Antibody Fv variants against 30S ribosomal protein S6e

Target, 30S ribosomal protein S6e from Candidatus Marsarchaeota: MVEFKIVVSYPDGKAETVIAKDKVATQLIGMKIGDVFDGSLIEKPGFEMVITGGSDSAGFPMVPFIQGGGLIRVLLRDKNGIARRVYRRGSLITESIVQINVKAKKKVEPNGN

Starting binder, heavy and light variable domains: VH: QVQLQESGPGLVKPSETLSLTCTVSGFLVSLSWWHWVRQAPGKGLEWLGVITNGGYTQYNTPFTSRLTISVDTSKNQFSLKLSSVTAADTAVYYCAREYKSYFLHWGQGTLVTVSS VL: EIVLTQSPDFQSVTPKEKVTITCRASQSVSSILHWYQQKPDQSPKLLIKHATTLNSGIPSRFSGSGSGTDFTLTINSLEAEDAATYYCQQAYLAPLTFGQGTKLEIK

Predicted complex (target, then binder):
């Protein structure tokens, strides 16, 4: 039932998509933009994954400044300074989300390798 | 084990500012989302607002003009200020730590009475 | 604002009986609905998270079900210590809201 496409961005600029299903996907429910999870959850040990965003099935992006997982019209300015009301998802991962964007950071090992 | 403890004056005069502090131990205040919730005597729970680990705040609609939530990372504390209080603000005030949308850790609560 | 309506407001129950408390949301909250227990003069205690997941350390006689707008908390063999007020809470859309509470008493 619950499934996410996780787009992983690595420090070298490469990206890949990992599918999270069932138990793995359920552990992501309730996490928010800015949260960190251990990469081992998606079979990428050695990395920490920072949630940077995502989108719902209609393509509406998540934003960090909206509490919750609901869909809200917000006033945002484009590069020309024009304010427009656009739909955005809140910062919370729910079953309404289809894609989660994460940035991989290599885990800091204790000195001693 | 994360522990939260509310502190502040138990009695506040009408029209003054209610000020409370939540002292956090066992977790860095900079790493979580922190909420204030209150409960008037004999009544239900009412969410007041939140401060995120990124410093964003959001307040429940009736409180947007009167409520300020802030963080002091050097003391590992977050605080609440509610201005222009009336008797309707008499309640037990709880601080809470959010995890994955639910309130996992709660303070013990502190009663604040608004009275002359 | 999402209104959560609990039923019943109050129930006097016999030990070992099954108790069902409902929570209805005025609009969908997905699975972002939590249940808390509060005993007199105590802070709330998390029972059920994300509608169905039992919090660590909570007895297995408690269970939760539902999604969207209709949610249920079940106590399958009430113990005397379960006398308390129970609240549902949504965190899907700010402002965060609680149900009005359901008080359980032991007969």
């Amino acid at each position: 039932m619950v499934e996410f496409k996780i787009v992983v961005s690595y420090p070298d600029g490469k990206a890949e998509t990992v599918i999270a299903k069932d138990k793995v996907a359920t552990q992501l429910i309730g996490m928010k933009i800015g949260d960190v999870f251990d990469g081992s959850l998606i079979e990428k040990p050695g990395f920490e994954m920072v949630i940077t965003g995502g989108s719902d099935s209609a393509g509406f992006p998540m934003v960090p400044f909206i509490q919750g997982g609901g869909l809200i019209r917000v006033l945002l300015r484009d590069k020309n300074g024009i304010a427009r009301r656009v739909y955005r998802r809140g910062s919370l991962i729910t079953e309404s989300i289809v894609q989660i964007n994460v940035k991989a950071k290599k885990k800091v090992e204790p000195n001693g390798n | 084990q994360v522990q939260l403890q509310e502190s502040g004056p138990g009695l506040v005069k009408p029209s003054e500012t209610l000020s409370l502090t939540c002292t956090v131990s066992g977790f860095l205040v900079s790493l979580s989302w922190w909420h204030w919730v209150r409960q008037a005597p004999g009544k239900g729970l009412e969410w007041l607002g939140v401060i995120t680990n990124g410093g964003y705040t959001q307040y429940n609609t009736p409180f947007t003009s009167r409520l300020t939530i802030s963080v002091d990372t050097s003391k590992n504390q977050f605080s609440l200020k509610l201005s222009s209080v009336t008797a309707a603000d008499t309640a037990v005030y709880y601080c809470a730590r959010e995890y994955k949308s639910y309130f996992l850790h709660w303070g013990q609560g502190t009663l604040v009475t608004v009275s002359s | 604002e999402i209104v959560l309506t609990q039923s019943p407001d109050f129930q006097s129950v016999t030990p070992k009986e099954k108790v069902t408390i409902t929570c209805r949301a005025s609009q969908s909250v997905s699975s972002i609905l939590h249940w808390y227990q509060q005993k007199p003069d105590q802070s709330p205690k998390l029972l059920i998270k994300h509608a169905t997941t039992l919090n660590s350390g909570i007895p297995s006689r408690f269970s939760g079900s539902g999604s969207g707008t209709d949610f249920t908390l079940t106590i399958n063999s009430l113990e005397a210590e379960d006398a308390a007020t129970y609240y549902c809470q949504q965190a899907y859309l700010a402002p965060l809201t609680f149900g009005q509470g359901t008080k359980l008493e032991i007969k």

Binder residues are marked heavy or light, and numbering is sequential along each chain. All structures were computed models, and every binding outcome was predicted from them rather than measured.

The site lay mostly on target loops. At the start, heavy Glu98 formed a salt bridge with target Lys32, and heavy Trp33 rested against target Lys32 and Gln67. Heavy Lys100 reached target Gln27, Gly30 and Met31, while light Tyr92 hydrogen-bonded to target Gly69, Gly70 and Arg89. Each mutant was made from the running best, initially this design.

Mutant 1. Heavy p.Ser101Leu worsened predicted binding greatly. The serine, in CDR-H3, had sat against target Leu92, and with leucine the complex could not be modelled reliably. The position may have lacked room for a larger side chain, but there were no dependable new contacts to confirm this.

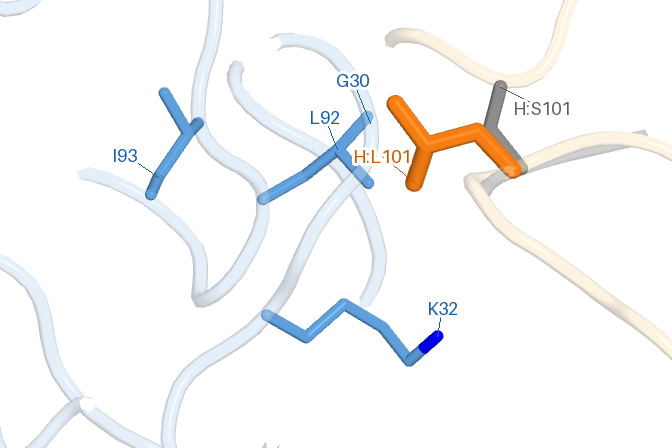
Heavy p.Ser101Leu is overlaid on the earlier pose, with the old side chain gray, the new one orange, and target Gly30, Lys32, Leu92 and Ile93 blue. Here and below, any dashes link polar atoms that lie close in one sampled model; a bond that most other predictions lack is treated as absent in the text.

Mutant 2. For the heavy p.Gly54Leu variant, the modelled strength of binding grew. The CDR-H2 glycine had made no consistent contact, whereas leucine grazed target Ile33, Gly34 and Pro64. Heavy Tyr56 also gained contact with target Pro64. The added side chain plausibly helped cover a small nonpolar patch. This mutant became the running best.

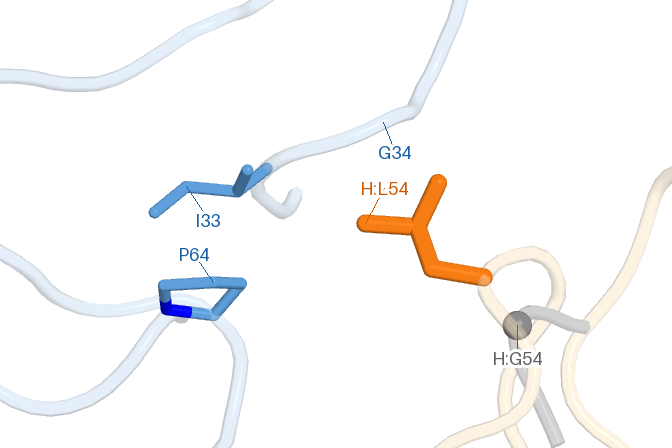
Heavy p.Gly54Leu is shown with target Ile33, Gly34 and Pro64.

Mutant 3. With heavy p.Trp33Gln, the binder was predicted to outperform the running best by a wide margin. In CDR-H1, glutamine kept the tryptophan's contact with target Lys32, gave up target Gln67 and hydrogen-bonded to target Asp35. Heavy Leu54 settled against target Gly34, and heavy Lys100 gained an extra hydrogen bond to target Gln27. A slimmer polar side chain probably suited the charged surroundings better than a bulky ring. The mutation was carried forward.

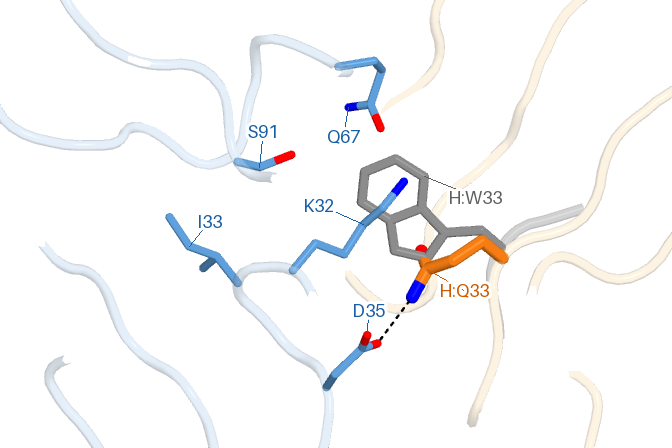
Heavy p.Trp33Gln is shown with target Lys32, Ile33, Asp35, Gln67 and Ser91.

Mutant 4. The binder was changed by heavy p.Leu54Tyr, and a severe impairment of computed binding followed. Tyrosine lay against target Ile33 and Gly34 as leucine had, while heavy Lys100 lost its extra bond to target Gln27. These contacts did little to explain so large a drop, though the rigid ring may have fitted less comfortably. Leucine was retained.

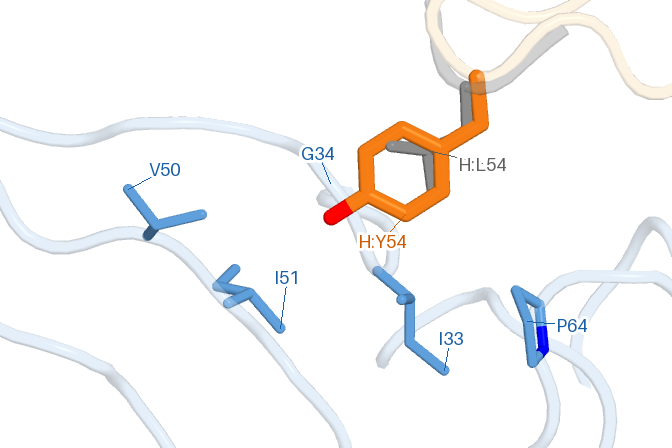
Heavy p.Leu54Tyr is shown with target Ile33, Gly34, Val50, Ile51 and Pro64.

Mutant 5. The heavy p.Gln33Asp variant's affinity was estimated to be close to that of the running best. Aspartate added a salt bridge to target Lys32 but replaced the hydrogen bond to target Asp35 with a close approach of like charges. The extra bond from heavy Lys100 again disappeared. Attraction and repulsion may have cancelled, and glutamine stayed.

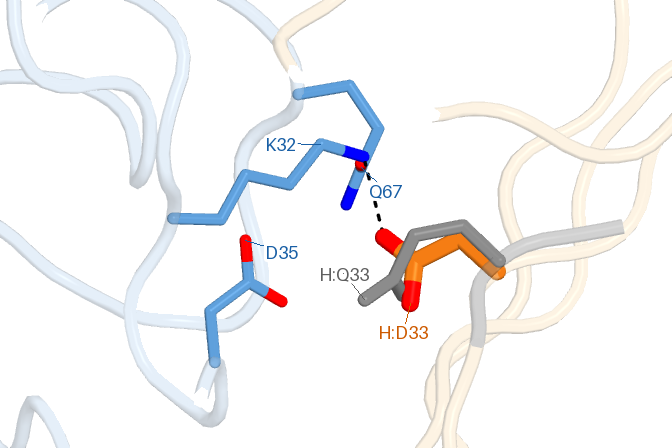
Heavy p.Gln33Asp is shown with target Lys32, Asp35 and Gln67.

Mutant 6. Following heavy p.Val50Asp, predicted affinity decreased relative to the running best. Both side chains at this CDR-H2 position pressed against target Gln67, and heavy Lys100 once more lost its extra bond. A likely cost was shielding a carboxylate from water without giving it a positive partner. Valine was kept.

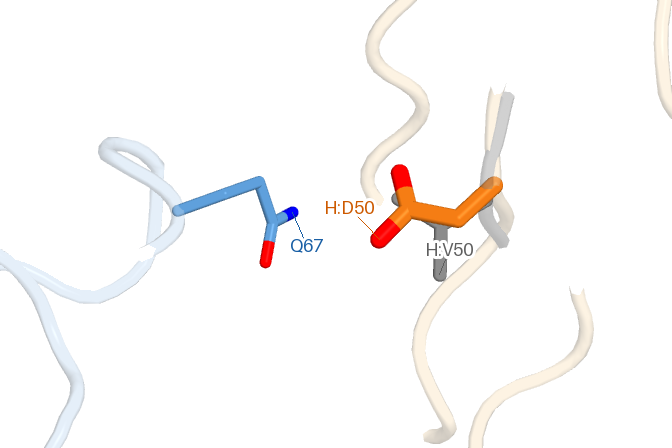
Heavy p.Val50Asp is shown with target Gln67.

Mutant 7. Heavy p.Gln33Ser and light p.Ser30Leu together improved modelled binding. Heavy Ser33 hydrogen-bonded to target Lys32, in place of glutamine's packing there and its bond to target Asp35. In CDR-L1, light Leu30 traded a hydrogen bond to target Glu95 for packing against target Thr94 and Glu95. Neither mutation was tested alone, so the credit could not be divided. The extra bond from heavy Lys100 vanished here too, suggesting that it was dispensable. Both mutations entered the running best.

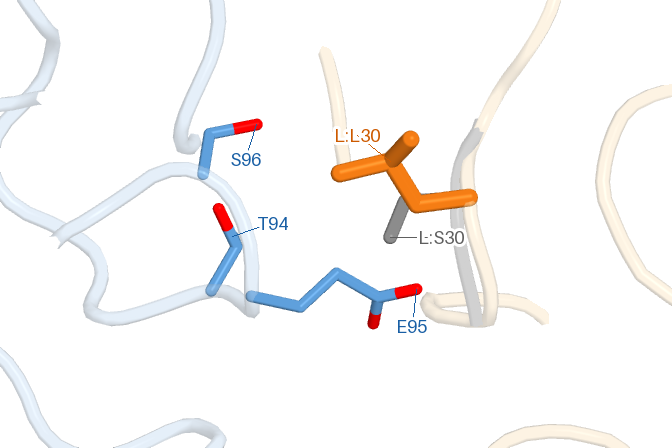
Light p.Ser30Leu is shown with target Thr94, Glu95 and Ser96.

Mutant 8. For the light p.Leu93Asn variant, the expected strength of binding held about steady. The CDR-L3 leucine had leaned on target Ile72, whereas asparagine hydrogen-bonded to the backbone of target Gly70. The polar contact apparently made up for the nonpolar one. The mutation was not adopted.

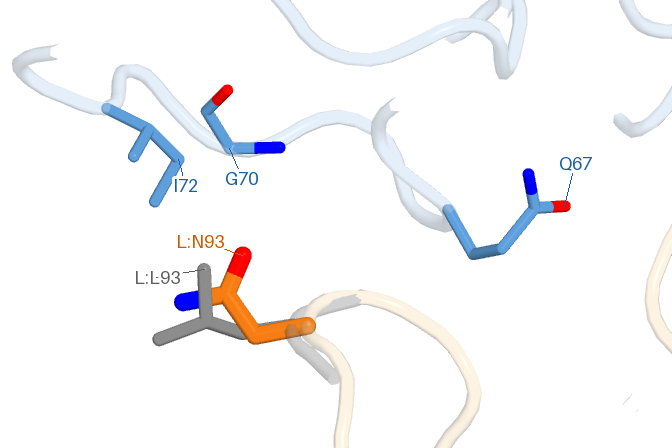
Light p.Leu93Asn is shown with target Gln67, Gly70 and Ile72.

Mutant 9. With heavy p.Lys100Met, the binder was predicted to roughly match the running best. Methionine preserved this CDR-H3 position's packing against target Gly30 and Met31 but lost the hydrogen bond to the backbone of target Gln27. Light His50 also lost contact with target Ile29. The lysine's long nonpolar stem thus seemed more important than its charged tip. Lysine stayed in place.

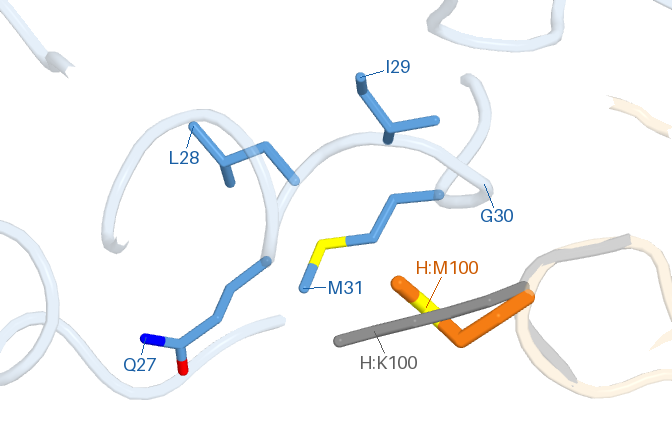
Heavy p.Lys100Met is shown with target Gln27 through Met31.

Mutant 10. The binder was changed by heavy p.Tyr56Met and heavy p.Gln58Asn, with essentially no net effect on computed binding. In CDR-H2, methionine kept the tyrosine's contact with target Pro64 but not with target Phe65. The shorter asparagine still touched target Gln67 but no longer bonded to its backbone. Neither lost contact appeared essential in this pairing, and the running best was unchanged.

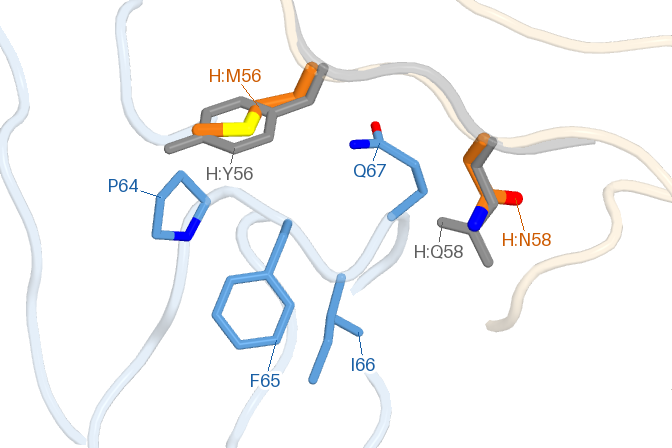
Heavy p.Tyr56Met and p.Gln58Asn are shown with target Pro64 through Gln67.

Mutant 11. With heavy p.Ser101Tyr and light p.His50Thr, affinity was estimated to be far lower than that of the running best. Heavy Ser101 had touched target Leu92 and shared a backbone hydrogen bond with target Gly30. Tyrosine lost that bond, although it contacted target Lys32, Gly68 and Leu92 and hydrogen-bonded to target Gln67, Ser91 and the Gly68 backbone. In CDR-L2, threonine gave up the histidine's contact with target Ile29. Given mutant 1, bulk at heavy position 101 was the likelier cause, but the light mutation may have contributed. Both were discarded.

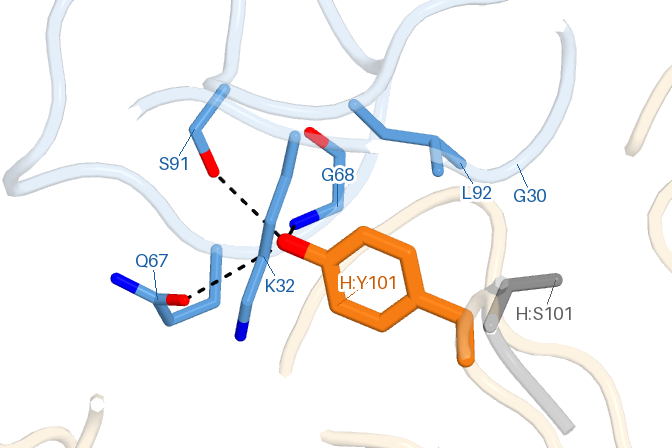
Heavy p.Ser101Tyr is shown with target Gly30, Lys32, Gln67, Gly68, Ser91 and Leu92.

Mutant 12. Following light p.Ala91Val, predicted affinity was maintained near that of the running best. This CDR-L3 residue only skimmed target Gly68, Gly69 and Leu92 before and after. The added methyl groups seemed to find nothing further to grip, and alanine remained.

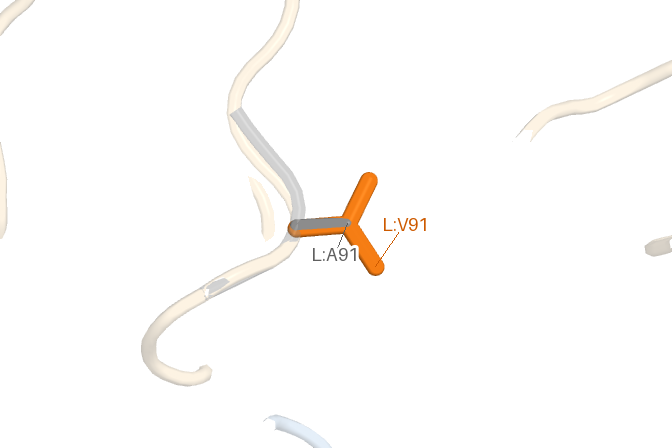
Light p.Ala91Val is shown, with no target residue near enough to be drawn.

Mutant 13. Light p.Ala91Ser left modelled binding about where it was. Serine still brushed target Gly68 and Leu92, though no longer Gly69, and its hydroxyl found no partner on the target. The position appeared to accept small side chains of either polarity. Alanine was again kept.

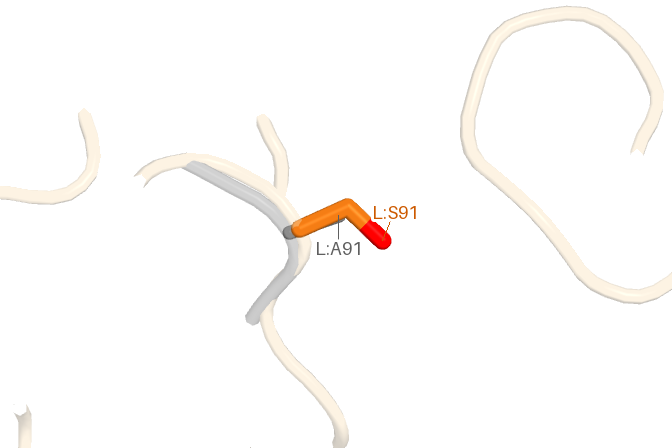
Light p.Ala91Ser is shown, with no target residue close enough to appear.

Mutant 14. For the variant combining heavy p.Glu98Ala and light p.Leu30Arg, the computed strength of binding shrank. Alanine removed the CDR-H3 salt bridge to target Lys32. Arginine exchanged packing against target Thr94 and Glu95 for a hydrogen bond to target Ser96, and brought positive charge near target Arg89. Elsewhere, heavy Ser101 lost its backbone bond to target Gly30, while new hydrogen bonds joined heavy Asn53 to target Lys32 and light Tyr92 to the target Gly69 backbone. Either charge change could have caused the decline, and neither was carried forward.

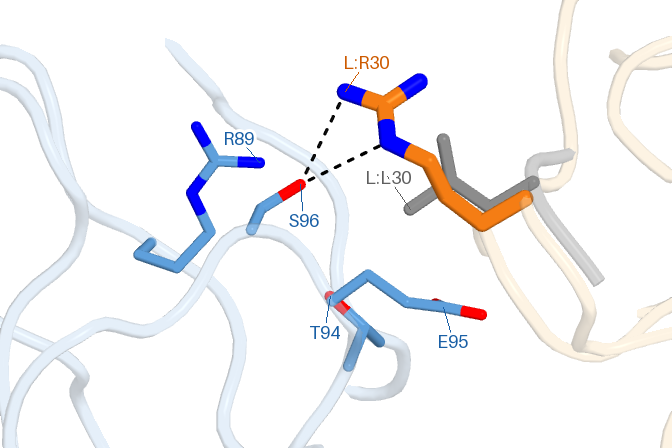
Light p.Leu30Arg is shown with target Arg89, Thr94, Glu95 and Ser96.

Mutant 15. With light p.Ser31Arg, the binder was predicted to stand about level with the running best. The CDR-L1 serine had scarcely reached target Glu95, whereas arginine formed a salt bridge with it. The cost of desolvating the charges and ordering a long side chain may have offset the attraction. Serine was retained.

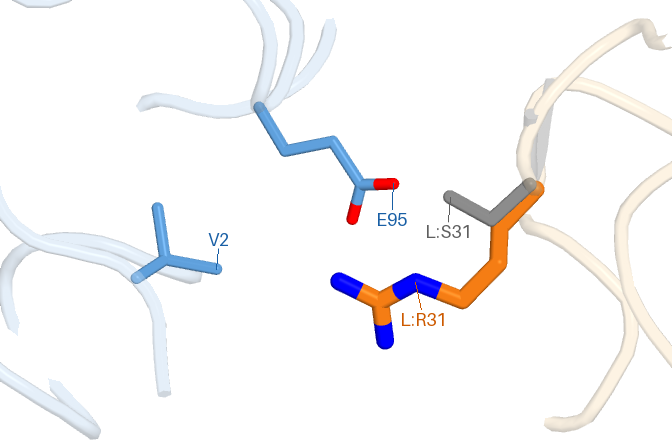
Light p.Ser31Arg is shown with target Val2 and Glu95.

The best design overall was mutant 7, which differed from the start by heavy p.Trp33Ser, heavy p.Gly54Leu and light p.Ser30Leu. It was predicted to bind far better than the start, with a confidently modelled interface.

Final binder: VH: QVQLQESGPGLVKPSETLSLTCTVSGFLVSLSSWHWVRQAPGKGLEWLGVITNLGYTQYNTPFTSRLTISVDTSKNQFSLKLSSVTAADTAVYYCAREYKSYFLHWGQGTLVTVSS VL: EIVLTQSPDFQSVTPKEKVTITCRASQSVLSILHWYQQKPDQSPKLLIKHATTLNSGIPSRFSGSGSGTDFTLTINSLEAEDAATYYCQQAYLAPLTFGQGTKLEIK

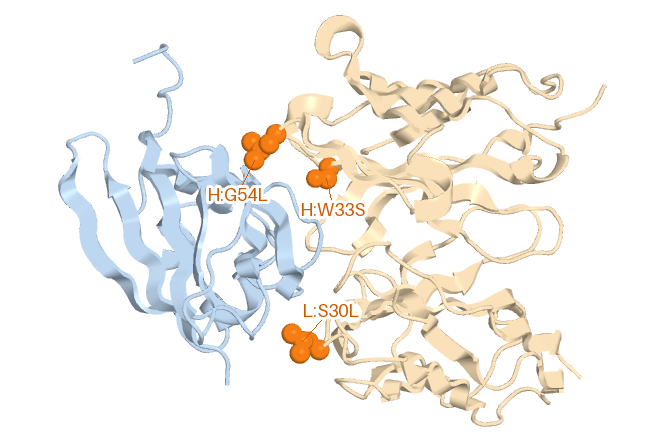
The final complex is shown with the target pale blue, the binder pale orange and the side chains that differ from the start as orange spheres.

Around target Lys32 and Asp35, the predictions favored a compact polar residue at heavy 33, alongside the salt bridge from heavy Glu98. They preferred leucine at heavy 54 against target Ile33 and Gly34, nonpolar valine at heavy 50 against target Gln67, and a small serine at heavy 101 beside target Gly30 and Leu92. Light Leu30 covered target Thr94 and Glu95, although its value, like that of heavy Glu98, was inferred only from paired mutations. Light Tyr92 held the target's glycine-rich loop and light Ile32 met target Leu92 and Thr94, but neither was varied.

The predictions disfavored aromatic rings at heavy 33 and 54, bulk at heavy 101, aspartate at heavy 50, and loss of heavy Glu98 combined with arginine at light 30. They tolerated the changes tried at heavy 56, 58 and 100 and at light 31, 91 and 93. On the whole, they appeared to reward side chains that fitted the local surface more than added salt bridges or hydrogen bonds.